# Shaping a minibinder against a Pelagibius SRPBCC protein

The starting design is a 74-residue, three-helix minibinder that lays its third helix across an SRPBCC domain-containing protein from Pelagibius. All structures and binding outcomes here are computed, and none is measured.

Target sequence: MSEAALSRPVVRLSRKLAASPELVFDAWTDPAMVSQWLIPGEMVMAAIEIDLRVGGRFDFVMKGDEPHPHAGVYKVIDRPKKLAFTWSSSATNHQDTLVTVEIKPLGEGSEMTLTHEGFADDAMAALHNGGWNACLEKFVPFVED

Starting design: MSLKEKRREIIREIAKEALELAGMGDASDEFIDELVRKAEKELDGELPNEDSFYNSAQYFVGLGIFLYKQKQQQ

Here is the predicted structure of the unmutated complex.
Amino acid sequence: MSEAALSRPVVRLSRKLAASPELVFDAWTDPAMVSQWLIPGEMVMAAIEIDLRVGGRFDFVMKGDEPHPHAGVYKVIDRPKKLAFTWSSSATNHQDTLVTVEIKPLGEGSEMTLTHEGFADDAMAALHNGGWNACLEKFVPFVED
Amino acid sequence: MSLKEKRREIIREIAKEALELAGMGDASDEFIDELVRKAEKELDGELPNEDSFYNSAQYFVGLGIFLYKQKQQQ
């Protein structure tokens, strides 16, 4: 167990936001908000369901030319400080990975740190690094508006 | 060189790097071209700064590779 964890790549991204920790947390957990930013490129959110409780499931479908289902289970819900959930899709070879979002106050705004871990290899991590950065480029103006 | 041609070249370099990471560094030029074409289609109309374009390209190229691998396992 510990040896496998030492060899696995991690995506770790931070953003300083002119938005309250509460708004940042809600943007991750309210389906109406998630649908507006958690879509890379020209995709749309064709379906979204969130059962926001520890052990609850989310299911959503990002649709480009084809539908791309994503699913996970909430592990930590500590509004507005921390959210953690599993993440699986075809891009994780249908294996669970772990996303952790940590939000702390920073002046009148927030600092958000996203950590995504449990990737099988560097190619899987690189894909998700690109995807998270692309989505966060939509996230920042969405919450700062 | 046009902006569209510059972007295609960036996508192509991203694809070569992603294929090497995925253990597919010997992929044919024909396969690379198709991967680039599919990714380019997903990026049409996205307003750029260069980082936004690069990050989205990395995602769509990577997704194309993994969808291909998934179909090979059927």

On helix 3, the binder's Tyr59 and Phe60 meet the target loop running from Pro40 to Met43, and Tyr59 also reaches target Leu127 and Gly131 on an adjacent helix. Binder Ser52 and Asn55 hydrogen-bond to target Glu137, while binder Phe66 covers target Ala91 and Met124. At the flanks, Leu21 of helix 1 rests on target Asp122 and Ala123, and Lys41 of helix 2 forms a salt bridge with target Asp65.

Each variant is built from, and compared with, the best design so far, called the reference.

## Helix 3 and the loop before it

Gly62Asn, midway along helix 3, is predicted to destabilize the complex. The glycine only grazes target Leu127, and the variant cannot be placed reliably on the target. A polar side chain may fit poorly so near that leucine.

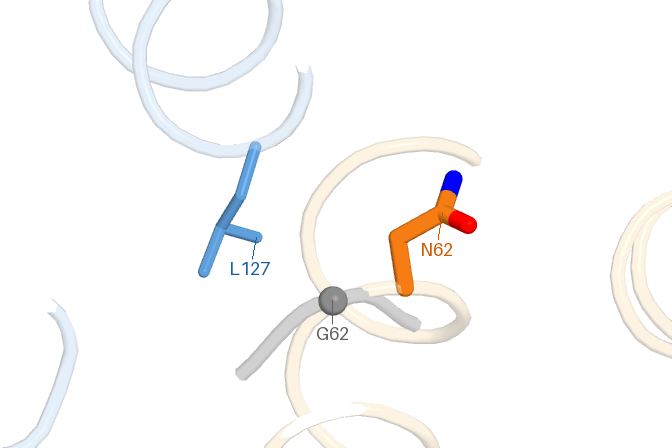
Gly62Asn beside target Leu127, with the old residue in gray, the new one in orange and the target in blue. These views use one predicted model apiece and draw its polar contacts as dashes; the description keeps to bonds found in a majority of the models.

Together, Asp51Ser and Ser56Asp near the start of helix 3 are predicted to destabilize the complex. The original residues lightly touch target Glu137 and Ala134, respectively, and the variant has no dependable pose. Burying a carboxylate at position 56 could be costly, but neither mutation is tested alone.

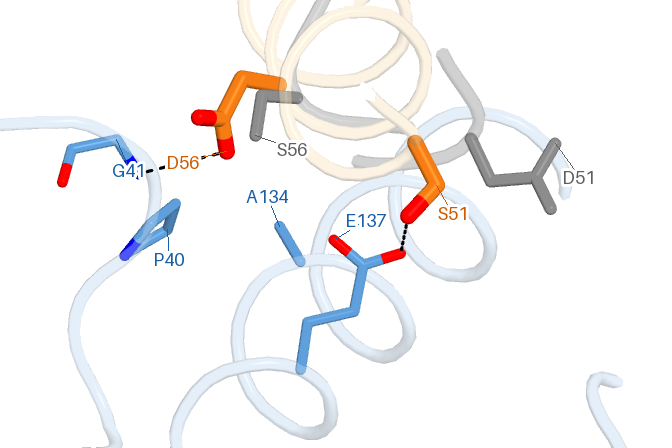
Asp51Ser and Ser56Asp with target Pro40, Gly41, Ala134 and Glu137.

Glu46Val, in the loop before helix 3, leaves predicted stability about the same. A hydrogen bond from the binder's backbone to target Glu42 gives way to valine packing against target Gly41 and Glu42. The exchange appears even, and the reference keeps its glutamate.

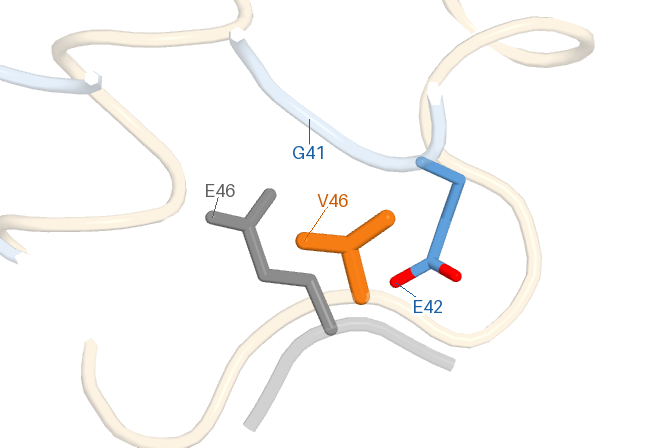
Glu46Val with target Gly41 and Glu42.

Glu46Met is predicted neither to stabilize nor to destabilize the complex. Methionine lies against the same target residues as valine. Elsewhere, binder Asn55 reaches target Gly130, and binder Ser56 hydrogen-bonds to the backbone of target Gly41. Added contacts evidently need not make a better design.

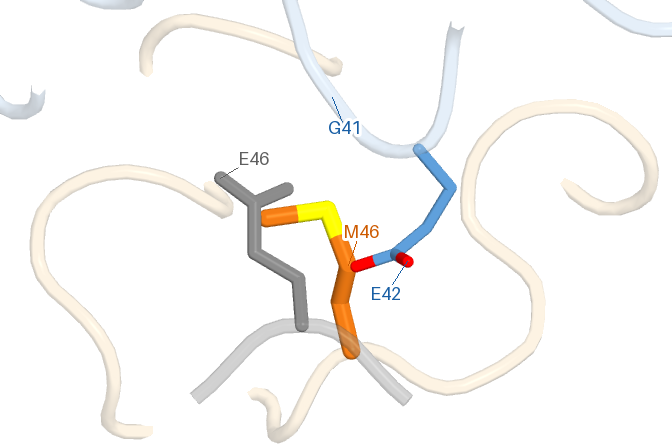
Glu46Met with target Gly41 and Glu42.

The helix 3 mutation Phe60Ser is predicted to destabilize the complex. The phenyl ring lies against target Pro40, Gly41 and Met43, and without it no clear binding mode emerges. Serine is probably too small and polar to cover this nonpolar patch.

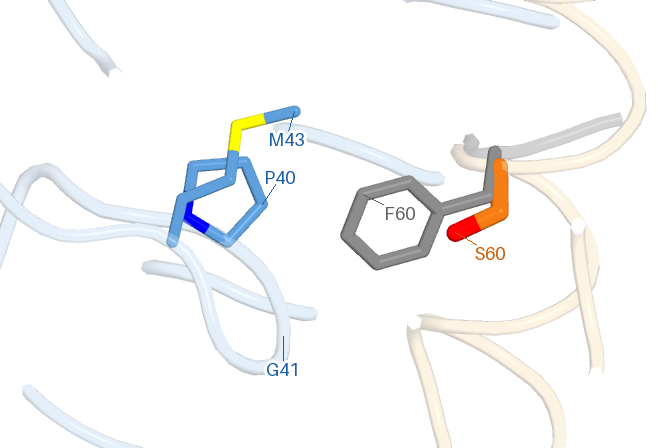
Phe60Ser with target Pro40, Gly41 and Met43.

## The flanking helices

Combining Leu21Asp in helix 1 with Lys41Arg in helix 2 is predicted to destabilize the complex. In the reference, the leucine contacts target Asp122 and Ala123 and the lysine pairs with target Asp65; the variant's placement is uncertain. Arginine preserves the positive charge, so an aspartate next to target Asp122 is the likelier cause, although the pair does not prove it.

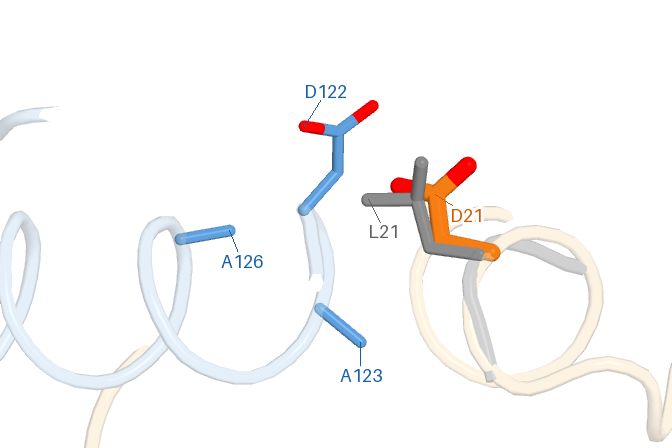
Leu21Asp, superimposed on the reference pose, with target Asp122, Ala123 and Ala126.

## Along the face of helix 3

Tyr59Ile, at the center of the interface, is predicted to destabilize the complex severely. Tyrosine spans target Pro40, Leu127 and Gly131, linking a loop to a helix, whereas the isoleucine variant finds no convincing pose. A shorter, branched side chain presumably cannot bridge these surfaces as the flat ring does.

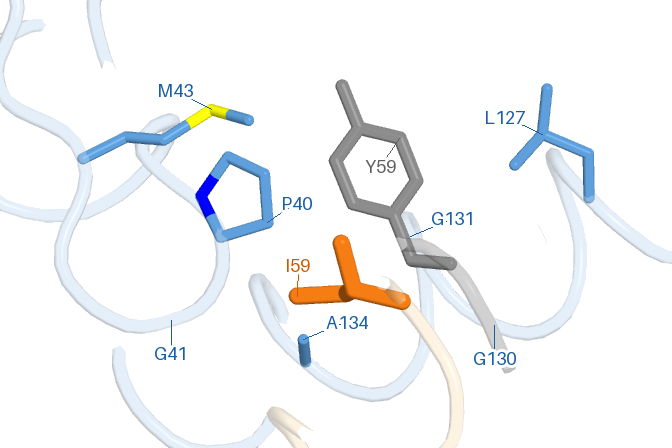
Tyr59Ile among target residues including Pro40, Leu127 and Gly131.

With Ser52Thr, the predicted stability of the complex is essentially unchanged. Threonine keeps a hydroxyl and the hydrogen bond to target Glu137, and also bonds to it through the backbone. Binder Phe60 meanwhile loses contact with target Pro40, which may offset any gain.

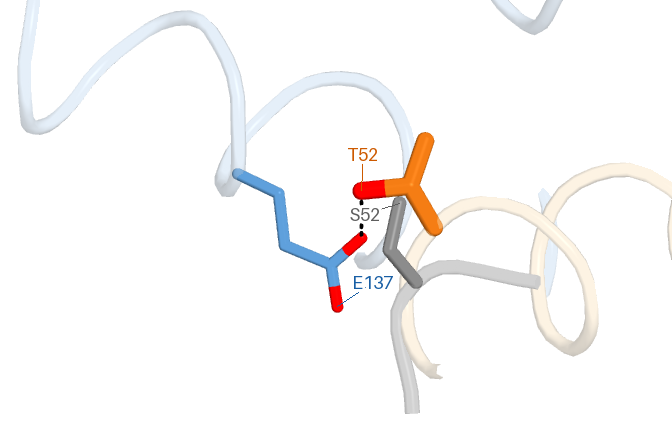
Ser52Thr with target Glu137.

Phe66Trp and Leu67Met, made together toward the end of helix 3, are predicted to destabilize the complex. The phenylalanine sits on target Ala91 and Met124, and the leucine just brushes target His68 and Ser90. The variant has no trustworthy pose to inspect. Tryptophan may be too bulky here, but methionine could also contribute.

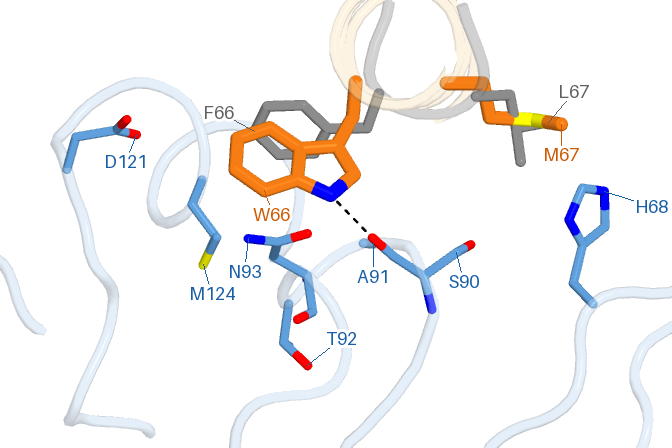
Phe66Trp and Leu67Met near target His68, Ser90, Ala91 and Met124.

A variant pairing Glu46Ile in the loop with Tyr59Trp is predicted to destabilize the complex. It cannot be positioned with confidence, so new contacts are unknown. Because position 46 tolerates valine and methionine, suspicion falls on tryptophan, which may not fit the space tyrosine occupies among target Pro40, Leu127 and Gly131.

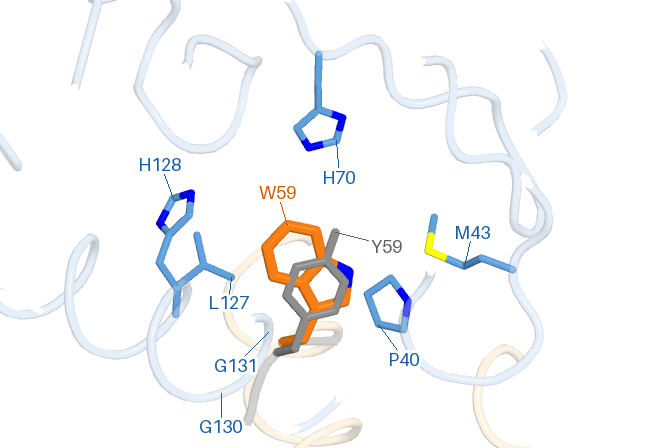
Tyr59Trp near target Pro40, Met43, Leu127 and Gly131.

Ser52Ala has no appreciable effect on predicted stability. Removing the hydroxyl removes the hydrogen bond to target Glu137, while binder Leu47 gains contact with target Glu42 and binder Ser56 bonds to the backbone of target Gly41. Either the serine's bond is worth little or these contacts compensate. The starting design remains the reference.

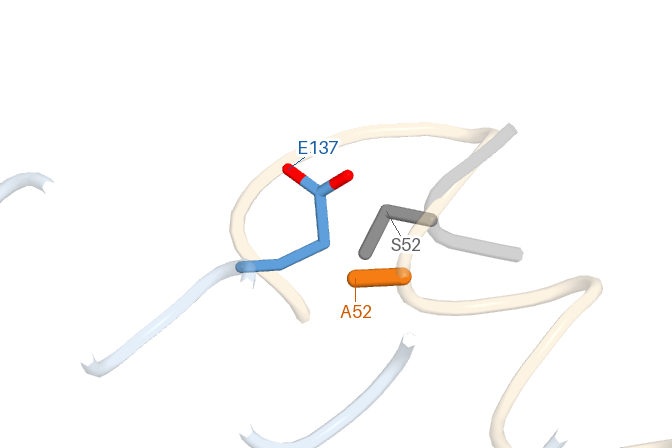
Ser52Ala with target Glu137.

Asn55Tyr is predicted to stabilize the complex greatly. Asparagine contacts target Asn133 and Ala134 and hydrogen-bonds to target Glu137. Tyrosine gives up that bond but extends the packing to target Gly130. Glycine leaves a helix's backbone exposed, and this flat surface probably suits an aromatic ring.

Neighboring binder residues adjust too: Asn49 now hydrogen-bonds to target Glu137, Asp51 leans against the same glutamate, and Ser56 bonds to the backbone of target Gly41. This variant becomes the reference.

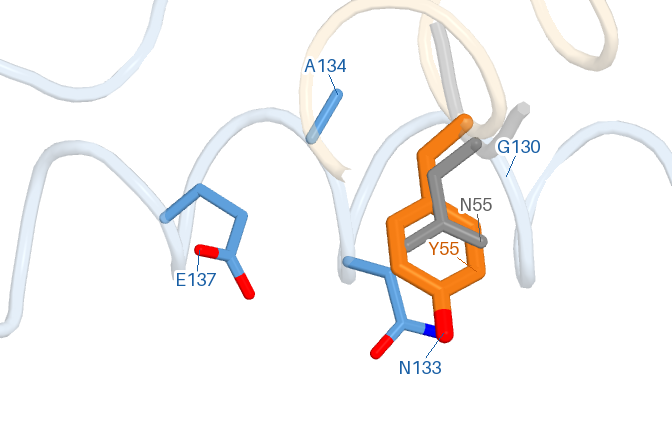
Asn55Tyr with target Gly130, Asn133, Ala134 and Glu137.

On that background, Phe66Val is predicted to stabilize the complex, and it is carried forward. In the Tyr55 reference, the phenylalanine lies on target Ala123, Met124 and Leu127; valine instead fits against target Ala91 and Leu127. Nearby, binder Gln70 trades a hydrogen bond to target Asn93 for packing. A compact side chain may let this end of the helix seat better, which would also agree with the result for the variant containing Trp66.

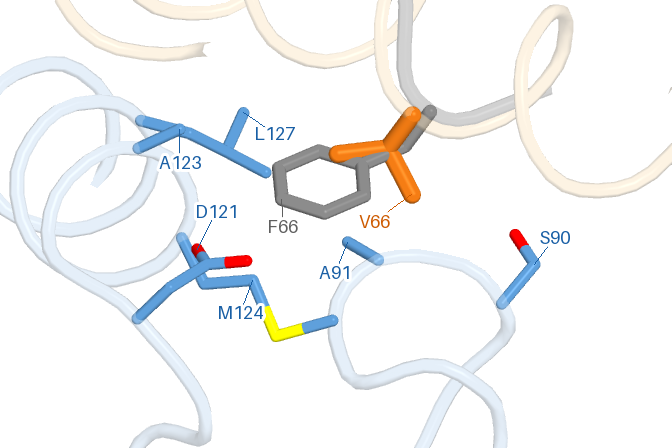
Phe66Val near target Ala91, Ala123, Met124 and Leu127.

## The charged rim

Glu42Arg in helix 2, together with Ser52Glu in helix 3, leaves the complex about as stable as before in the prediction. The binder's Glu42 hydrogen-bonds to the backbone of target Asp65 despite their like charges. Arginine instead forms salt bridges with target Asp65 and Glu66, but binder Lys41 loses its own bridge to that aspartate. Glutamate at position 52 keeps serine's contact with target Glu137 and adds a salt bridge to target Lys138. Gains and losses may cancel, and the pair is not adopted.

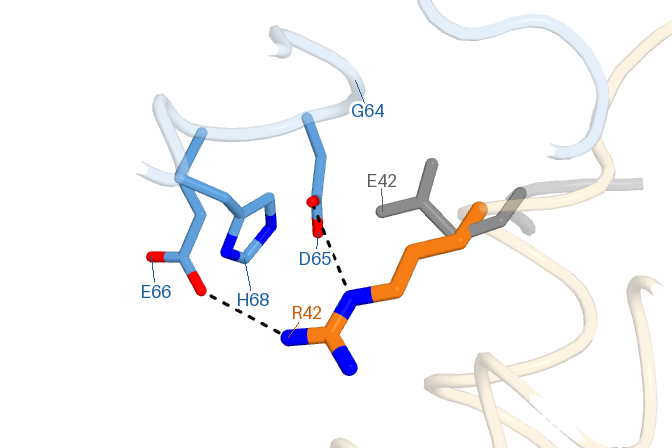
Binder Glu42Arg with target Gly64, Asp65, Glu66 and His68.

When Ser52Glu comes with the loop mutation Leu47Lys, the pair is predicted to stabilize the complex. The leucine's contact with target Gly41 is replaced by a salt bridge from lysine to target Glu42, and binder Glu52 again pairs with target Lys138. These complementary charges seem to outweigh the closeness of binder Asp44 and Glu52 to the target's acidic Glu42. This comparison cannot divide the credit, and both mutations enter the reference.

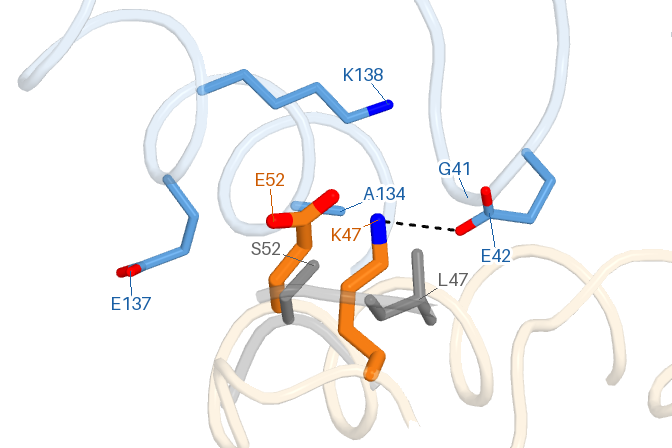
Leu47Lys and Ser52Glu near target Gly41, Glu42, Glu137 and Lys138.

Glu52Thr is predicted to destabilize the complex sharply. Threonine only skims target Glu137, and the salt bridge to target Lys138 disappears. The backbone hydrogen bond between binder Glu42 and target Glu42 is lost as well. Since binder Lys47 is still present, this variant shows that Glu52 matters in the current reference. Serine, threonine and alanine may have been interchangeable earlier because none can form that salt bridge.

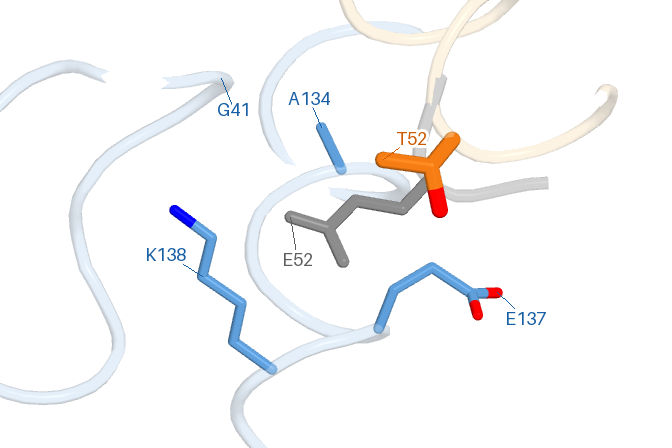
Glu52Thr with target Gly41, Ala134, Glu137 and Lys138.

## The target helix and neighboring loops

In helix 1, Leu21Asp with Ala22Asn is predicted to destabilize the complex strongly. Leucine's packing against target Asp122 and Ala123 is lost, and aspartate finds no lasting partner. Asparagine, like the alanine it replaces, makes only glancing contact around target Ala123. Both variants containing Asp21 fare poorly, suggesting that this acidic patch disfavors another carboxylate, though the mutation is never made alone.

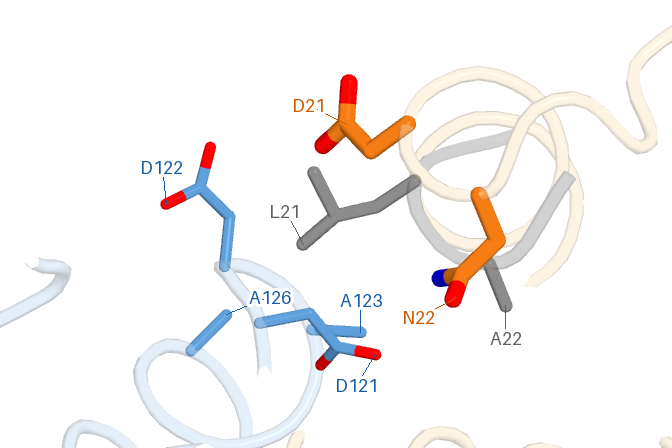
Leu21Asp and Ala22Asn with target Asp121, Asp122, Ala123 and Ala126.

Back on helix 3, Tyr59Arg is predicted to destabilize the complex greatly. Even with the accumulated mutations, no reliable pose survives the loss of the ring from target Pro40, Leu127 and Gly131. Arginine has ample reach, but its charge and flexibility probably suit this nonpolar site poorly.

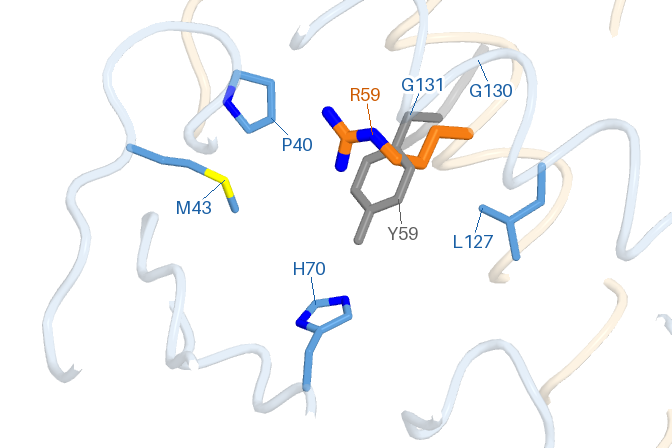
Tyr59Arg near target Pro40, Met43, Leu127 and Gly131.

Gln70Met, near the binder's C terminus, is predicted to destabilize the complex. Both side chains rest against target Asn93, but only glutamine hydrogen-bonds to the backbone of target Ser90. A new contact between binder Val66 and target Met124 apparently does not make up for the missing amide, and glutamine is retained.

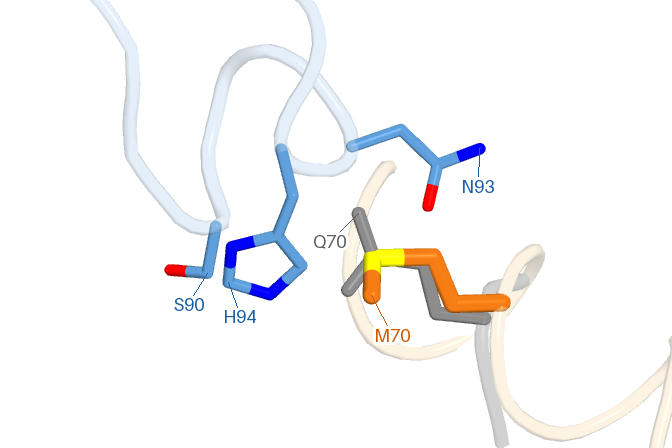
Gln70Met with target Ser90, Asn93 and His94.

## The whole interface

The best design carries Leu47Lys, Ser52Glu, Asn55Tyr and Phe66Val. Its interface is modelled with confidence, and its complex is predicted to be far more stable than that of the starting design.

Final design: MSLKEKRREIIREIAKEALELAGMGDASDEFIDELVRKAEKELDGEKPNEDEFYYSAQYFVGLGIVLYKQKQQQ

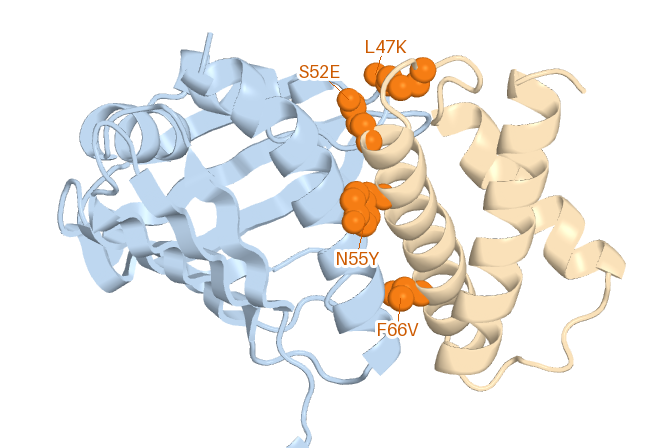
The final complex, with the target in pale blue, the binder in pale orange and the side chains that differ from the start as orange spheres.

The predictions favor a binder helix with an aromatic center: Tyr55 over target Gly130, Asn133 and Ala134, Tyr59 across target Pro40, Leu127 and Gly131, and Phe60 on target Pro40 and Met43. Farther along, they prefer compact valine to phenylalanine at binder position 66, and a glutamine at 70 that can bond to the backbone of target Ser90.

At the rim, they favor glutamate at binder position 52 opposite target Lys138, accompanied by Lys47 opposite target Glu42. Binder Lys41 and Leu21 hold the flanks in the best design, although their contributions, like that of Lys47, are not isolated. Binder position 46 tolerates glutamate, valine or methionine.

The predictions argue against replacing the binder's Tyr59, shrinking Phe60 to serine, putting asparagine in place of Gly62, or giving up the charge of Glu52 or the amide of Gln70. With less certainty, because the mutations come in pairs, they also disfavor aspartate at binder positions 21 and 56 and tryptophan at 66.